# Longin domain-containing protein: nanobody variants across the interface

The target is a longin domain-containing protein from Teleostei, and the binder is a nanobody; residues are numbered sequentially along each chain shown.

Target sequence: MSLILFALVVRVRDGLPLSASTDFQHNPELQERKQQLRTISKALSLFPDRGVVKGHDLNIYFLSSEGVSYMSVCDARLPAAMAFCFLEDLRWEFTAHMDNAKVALAARPYPFLEFGM

Starting nanobody, the first reference: QVQLQESGGGLVQAGSSLRLACAATGSDSKAQLSGWYRQAPGKQRGMVAIILIGDLTQYADSVKGRFTISRDNAKNTVYLQMNSLKPEDTATYYCHAFFDDDDDDEDGDGTYWGQGTQVTVSS

The two are predicted to dock like this:
């Protein structure tokens, strides 16, 4: 997935990070977008259930469902439909492997790293 | 204590423009994100536009191409330029800001809302 650069799964109510993709790119713009993605994740109550936060070269996409938000940083050339298709697939994989009660009660960051995005 | 004050609302005819302003006081920090929501009678409050540090933006589909959010960091003020106004844009417009300070100073962190400014667009 060459145009999907980073993914993050968070709990909506407080932005607790639940899982993240491995990032092997040390692109300064990507690092800036990851910081901005974390800001959005802490304020998800201000956002609709899905959306695009557009940047110059890299966009942030998110999809929130059932108290969890699936977020990614993607190259702006990626069609939005493809970005949301990825997030829907991620949601399906995460919900198939994770217990809603464990998500609601998690107290530490990245309690589901074994998910392995 | 962070306080947000909206201004710039009013009664205008369809096709007109308005510029809303949201001035923040009570914090030396810049908001990490800011935005505008609106609520019409009988409807839920919905997002209109959001802007982050780095000038990343998101707009509701119904306002794309007509509305522009911007900020002036020196004045701690966020603007919403509303062009080609339609009667369906009639609502109370609320600004919001989110502060998240990395230095462990929790004063002023969190989400703040303004009191609202009325925009009425007549046909």

Structures and outcomes alike are computed, not measured: they are plausible predictions from a structural model that no experiment has checked.

## CDR1 and CDR2 on the helix face

The first variant carries L33→N, in the binder's CDR1. It is predicted to bind far worse than the reference, which stays unchanged. In the reference, L33 rests against the target's F47, a greasy contact between two nonpolar side chains. With N33 the model settles on no reliable placement, so no new contacts can be read. A likely reason is polarity: asparagine offers an amide where F47 favors a hydrophobic neighbor.

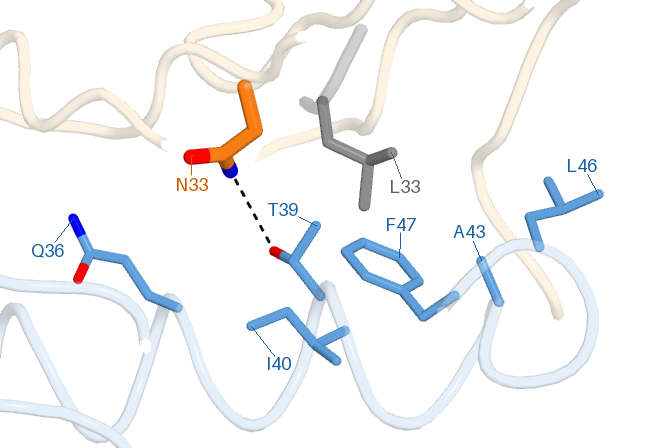
Close-up of L33→N, with the old side chain in gray, the new one in orange and target residues Q36, T39, I40, A43, L46 and F47 in blue. Each close-up shows one of several predicted models, with close polar atoms joined by dashes; the description keeps to bonds found in a majority of the models.

The next variant tests L52→P, in the binder's CDR2. It too is predicted to bind far worse, and the reference is kept. L52 normally lies against Q36 and I40 on a helix of the target. P52 yields no dependable pose, so its own contacts remain unknown. Proline is nonpolar but smaller than leucine and restricts the backbone, which may be what this stretch of CDR2 cannot accept.

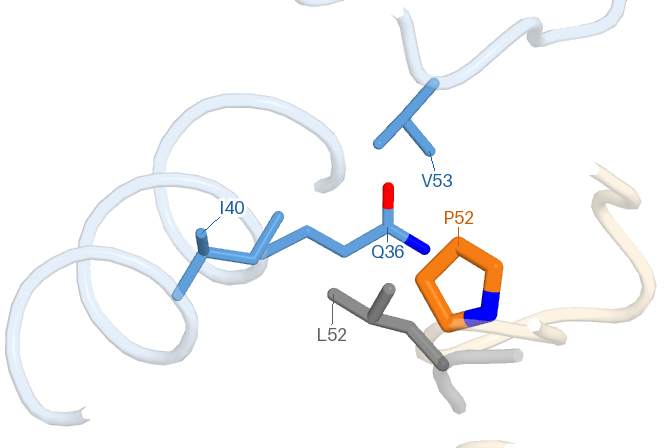
Close-up of L52→P, with target residues Q36, I40 and V53.

A third variant makes the edit L56→V, also in CDR2. The prediction is worse binding than the reference, so L56 remains. This leucine spans two parts of the target, touching R33 and Q36 on a helix and V53 and K54 on a strand. The model gives no trustworthy position for V56. Valine is just as nonpolar but shorter, so it probably fills this broad site less well.

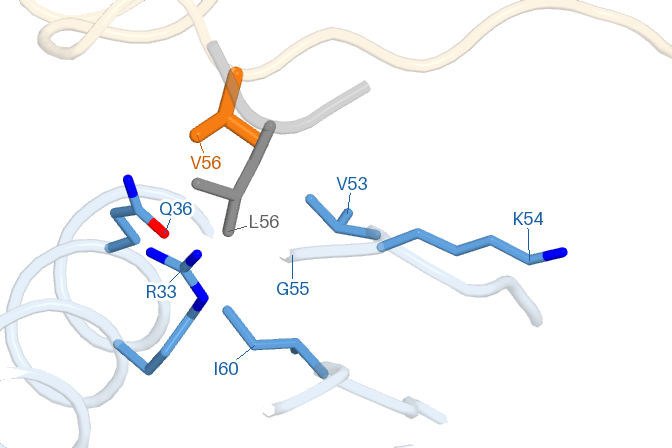
Close-up of L56→V, with target residues R33, Q36, V53, K54, G55 and I60.

CDR2 position 52 comes up again with L52→N. This variant is predicted to bind far worse than the reference, which does not change. The contacts at stake are again those of L52 with the target's Q36 and I40, and again the model cannot place the edited complex with confidence. Asparagine is polar and would be expected to make a poor partner for I40. Neither replacement at this position keeps the leucine's nonpolar bulk.

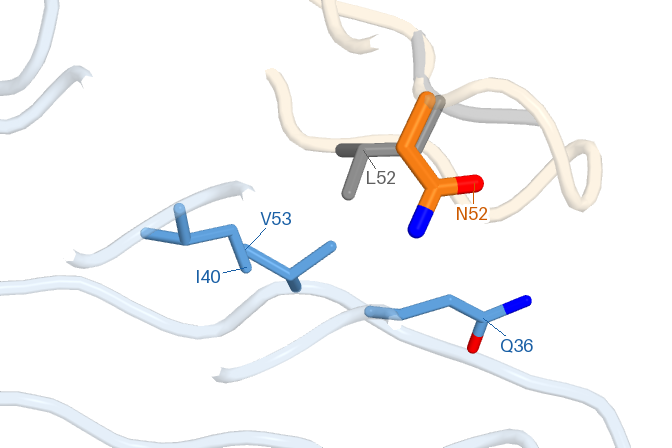
Close-up of L52→N, with the variant laid onto the earlier design's pose and target residues Q36, I40 and V53 drawn.

## CDR3 beside K42 and L46

F98→L moves the testing to the binder's CDR3. The variant is predicted to bind worse, and F98 is retained. F98 covers T39, K42 and A43 on the target; L98 has only slight contact with T39 and K42. Other interactions disappear as well: Y37's hydrogen bond to the backbone of L46, D100's salt bridge with K42, and T111's contact with L46. Leucine has less surface than phenylalanine, which may leave this edge of the interface less firmly held.

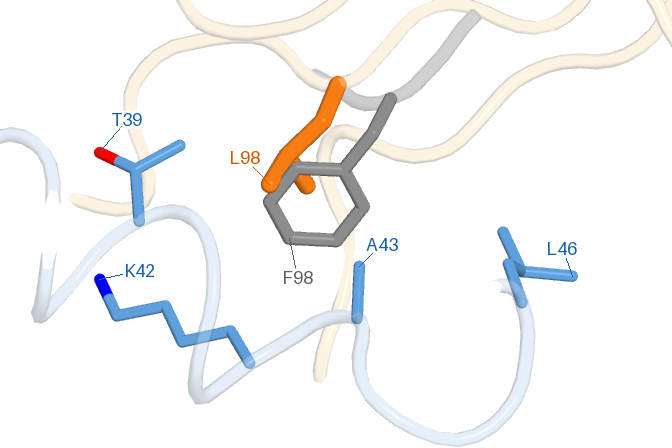
Close-up of F98→L, with target residues T39, K42, A43 and L46.

The edit D100→Q removes a negative charge from CDR3. Its predicted binding is about the same as the reference's, and D100 stays. The aspartate forms a salt bridge with the target's K42, whereas Q100 forms a hydrogen bond to T39 instead. The new polar contact may roughly make up for the lost charge pairing.

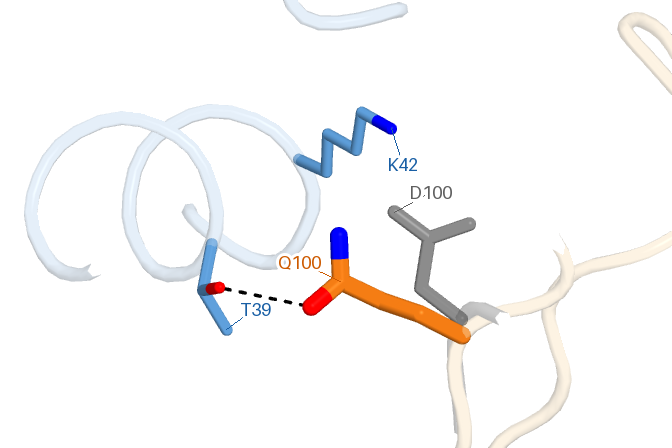
Close-up of D100→Q, with target residues T39 and K42.

T111→W places a large aromatic side chain near the end of CDR3. This variant is predicted to bind far worse than the reference, which is kept. T111 sits against the target's L46, a modest contact suited to its small size. No reliable pose emerges for W111. Tryptophan is nonpolar enough for L46, so the likelier problem is its bulk.

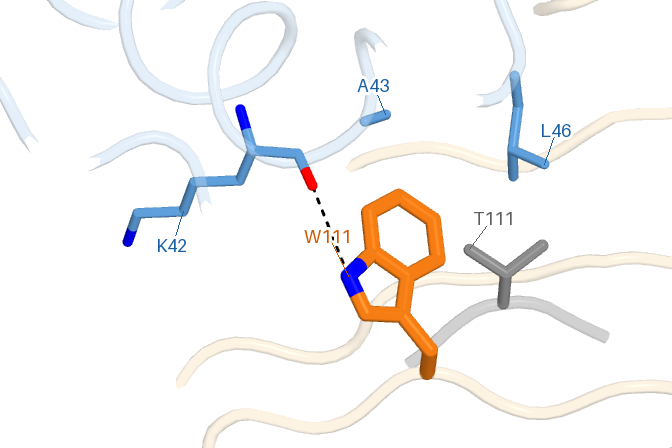
Close-up of T111→W, with target residues K42, A43 and L46.

## CDR2 from the helix to the strands

G54→S returns to CDR2, adding a small polar side chain. The variant is predicted to bind worse, so the glycine is kept. G54 makes only light contact with the target's E32 and Q36, and the model finds no settled position for S54. Such slight contacts do not fully explain the result; one possibility is that there is little room here for any side chain.

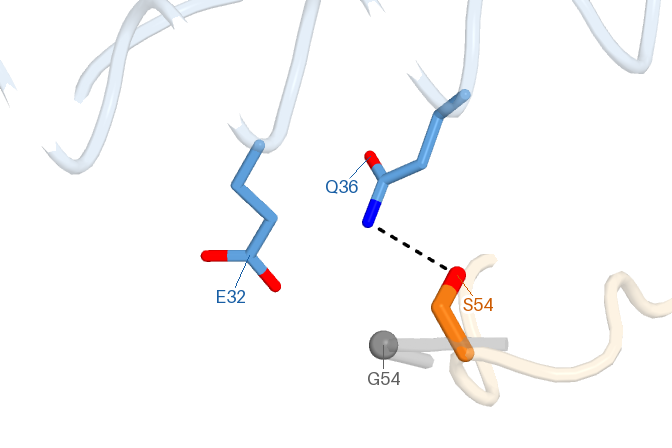
Close-up of G54→S, with target residues E32 and Q36.

In T57→V, a CDR2 hydroxyl gives way to a methyl group. The prediction is far worse binding, and the reference keeps T57. This residue is joined to the target's K54 by a hydrogen bond between the two backbones. Valine has a similar size and could in principle make the same bond, so the contact alone does not account for the drop. The model gives no dependable pose for V57; loss of the polar hydroxyl is a tentative explanation.

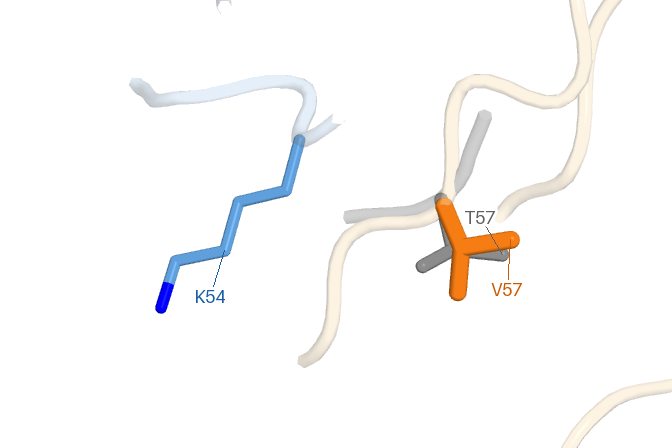
Close-up of T57→V, with the variant laid onto the earlier design's pose and target residue K54 drawn.

Q58→Y, toward the end of CDR2, exchanges a polar amide for a large aromatic ring. This variant is predicted to bind far better than the reference and replaces it, so Y58 is carried forward. Q58 already lies against V52, V53 and F62 on the target's strands. Y58 keeps all three contacts and adds F47, P48 and G51. The broader aromatic surface probably suits this largely nonpolar patch.

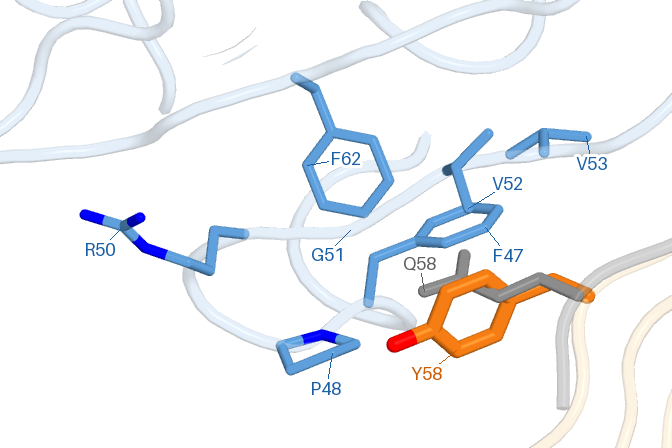
Close-up of Q58→Y, with target residues F47, P48, R50, G51, V52, V53 and F62.

## CDR3 with Y58 in place

F98→L is now tried again, this time alongside Y58. The variant is predicted to bind about as well as the new reference, which remains in place with F98. As before, the phenylalanine's contacts with T39, K42 and A43 shrink to a light touch on T39 and K42. The only other loss is Y58's contact with the target's G51. Y58's wide contact may make the complex less dependent on F98, though the model does not prove it.

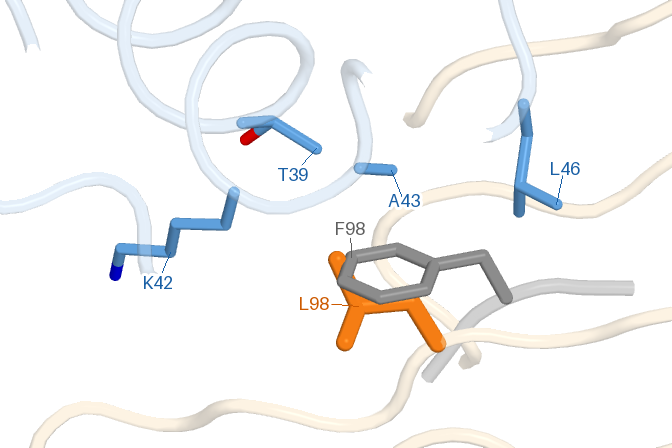
Close-up of F98→L in the Y58 background, with target residues T39, K42, A43 and L46.

D100→E keeps the negative charge in CDR3 but lengthens the side chain. It is predicted to bind better than the reference, and E100 joins Y58 in the new one. D100 and E100 both lie against the target's K42 and form a salt bridge with it. Because the listed contacts are the same, they do not explain the gain. The extra length may let the acid suit the lysine better, but that is only an inference.

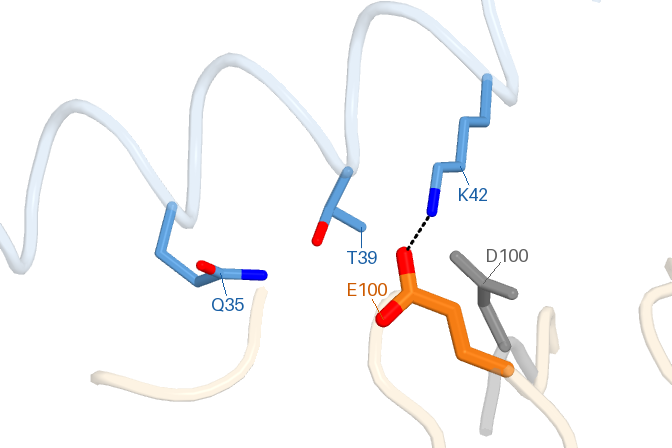
Close-up of D100→E, with target residues Q35, T39 and K42.

## CDR2 and CDR3 around Y58 and E100

L56→F tests a bulkier side chain in CDR2. The variant is predicted to bind far worse, despite its many contacts, and L56 stays. In the current reference the leucine meets R33, Q36 and V53 on the target; F56 keeps these and reaches K54, G55, L58 and I60. M47 gains contact with F47, T57 a backbone-to-backbone hydrogen bond with K54, and Y58 contact with F62. Against that, I50 loses L46, L52 loses Q36 and Y58 loses V52. The larger ring may disturb its neighbors more than its own contacts repay.

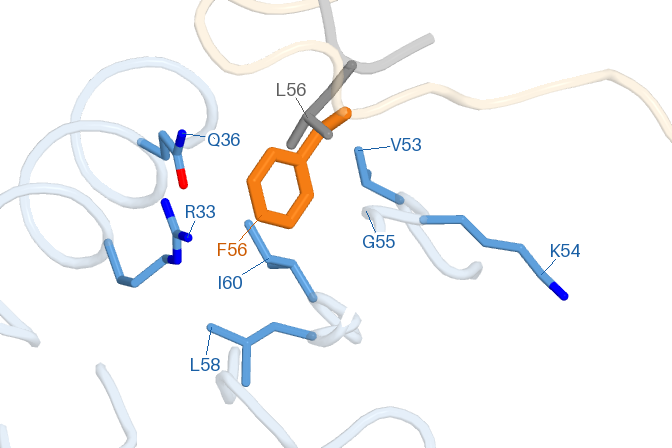
Close-up of L56→F, with target residues R33, Q36, V53, K54, G55, L58 and I60.

D55→G removes a charged side chain from CDR2. Predicted binding is essentially unchanged, and the reference keeps D55. Neither residue has a steady contact with the target, which fits the small effect. The neighboring I53 does lose its backbone hydrogen bond to the target's Q36, yet the prediction registers little cost.

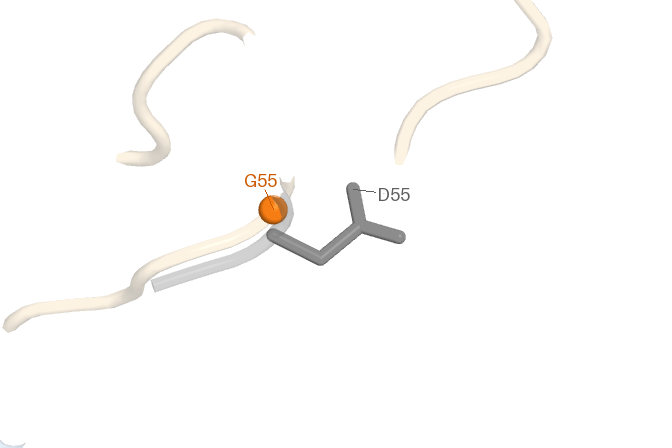
Close-up of D55→G, with no target residue close enough to be drawn.

T111→V revisits the CDR3 position beside the target's L46. The variant is predicted to be on a par with the reference, so T111 is retained. Threonine only grazes L46 here, while V111 rests against it more fully. The gain in nonpolar contact is probably too small to matter much. Valine is close to threonine in size, unlike the tryptophan tried earlier.

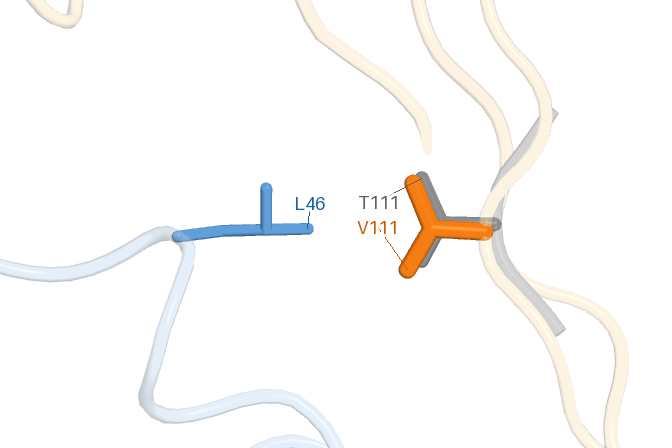
Close-up of T111→V, with target residue L46.

L56→I rearranges the CDR2 side chain without changing its number of carbons. It is nevertheless predicted to bind worse, and the reference stays as it is. I56 still meets the target's Q36 and V53 but no longer R33. Since isoleucine is as nonpolar as leucine, the difference probably lies in shape, with branching closer to the backbone.

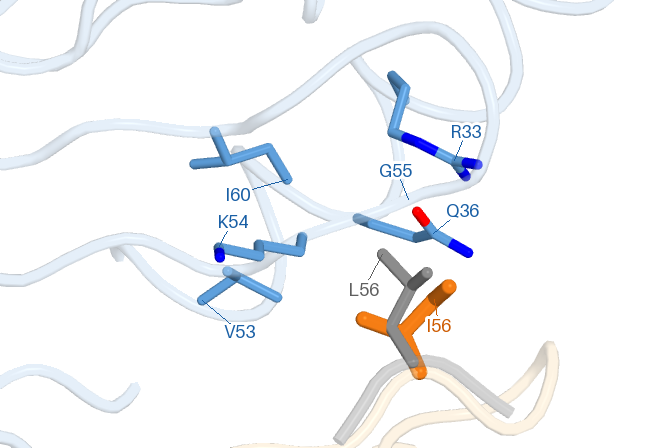
Close-up of L56→I, with target residues R33, Q36, V53, K54, G55 and I60.

T57→N puts a different polar side chain in CDR2. The prediction shows no clear change, and T57 is kept. Both residues make only slight contact with the target's V53, consistent with a small effect. Unlike valine at this position, asparagine preserves polar character, which may be why it is tolerated.

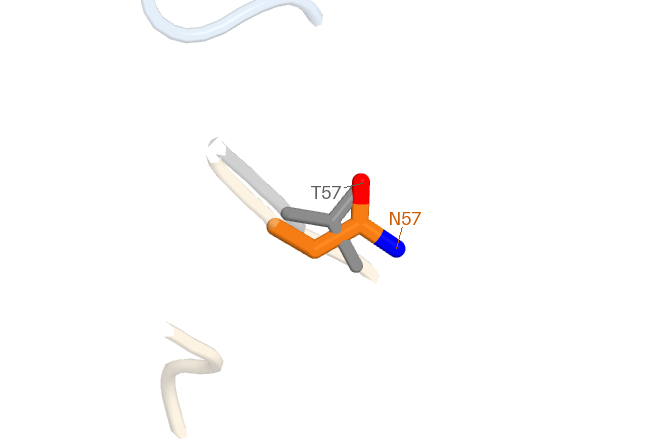
Close-up of T57→N, with no target residue close enough to be drawn.

I53→M exchanges one nonpolar CDR2 side chain for a longer, more flexible one. Predicted binding is much the same as the reference's, and I53 remains. In both versions the backbone of residue 53 forms a hydrogen bond to the target's Q36. That bond does not depend on the side chain's identity, which plausibly explains the small effect.

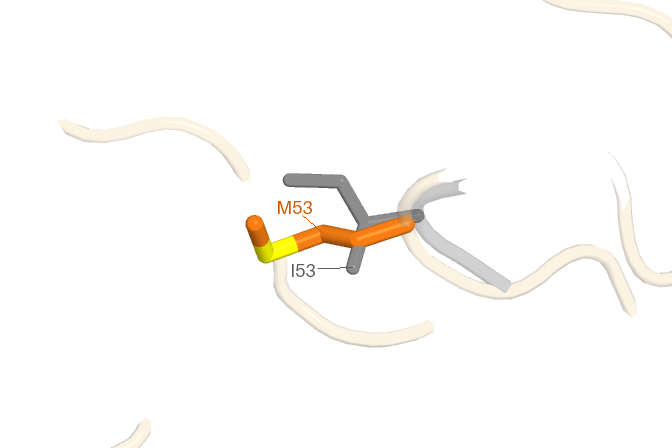
Close-up of I53→M, with no target residue close enough to be drawn.

The best design is therefore the reference carrying Q58→Y and D100→E, predicted to bind far better than the starting nanobody.

Best nanobody: QVQLQESGGGLVQAGSSLRLACAATGSDSKAQLSGWYRQAPGKQRGMVAIILIGDLTYYADSVKGRFTISRDNAKNTVYLQMNSLKPEDTATYYCHAFFEDDDDDEDGDGTYWGQGTQVTVSS

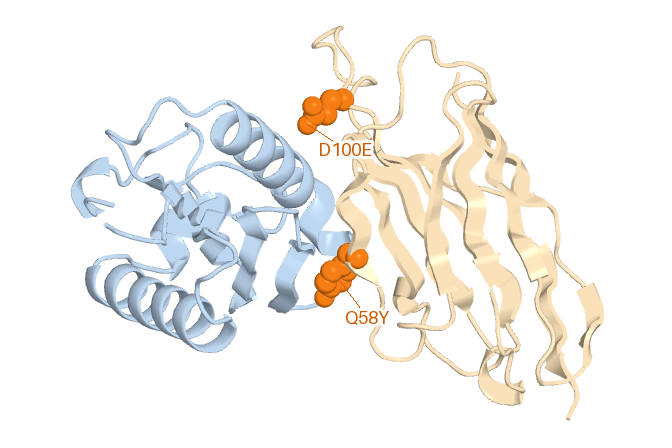
The whole final complex, with the target in pale blue, the binder in pale orange and the side chains that differ from the start as orange spheres.

## What this target wants from a binder

The predictions favor a nonpolar core with a charged contact at its edge. Binder position 58 calls for a broad aromatic side chain: tyrosine spreads over F47, P48 and the nearby strand more widely than glutamine. Position 33 favors leucine over asparagine against F47, and position 52 favors leucine over proline or asparagine beside Q36 and I40. Position 56 is particular, with leucine preferred to valine, isoleucine and phenylalanine, so neither added bulk nor extra contacts guarantee an improvement.

Near K42, an acid at position 100 is a good choice, with glutamate predicted to beat aspartate once Y58 is present. Glutamine roughly matched aspartate before that edit, so the charge may not be essential. At position 98, phenylalanine is the safer option; leucine looked worse at first but about equal beside Y58.

Position 111 accepts threonine or valine, but tryptophan should be avoided. Position 54 favors glycine over serine. Position 57 tolerates threonine or asparagine but not valine, though valine was tried only before Y58 and E100 were present. Positions 53 and 55 appear more forgiving, at least for the single replacement tried at each. Y37, H96 and W113 also meet L46, but no edits tested them, so how much they matter remains open.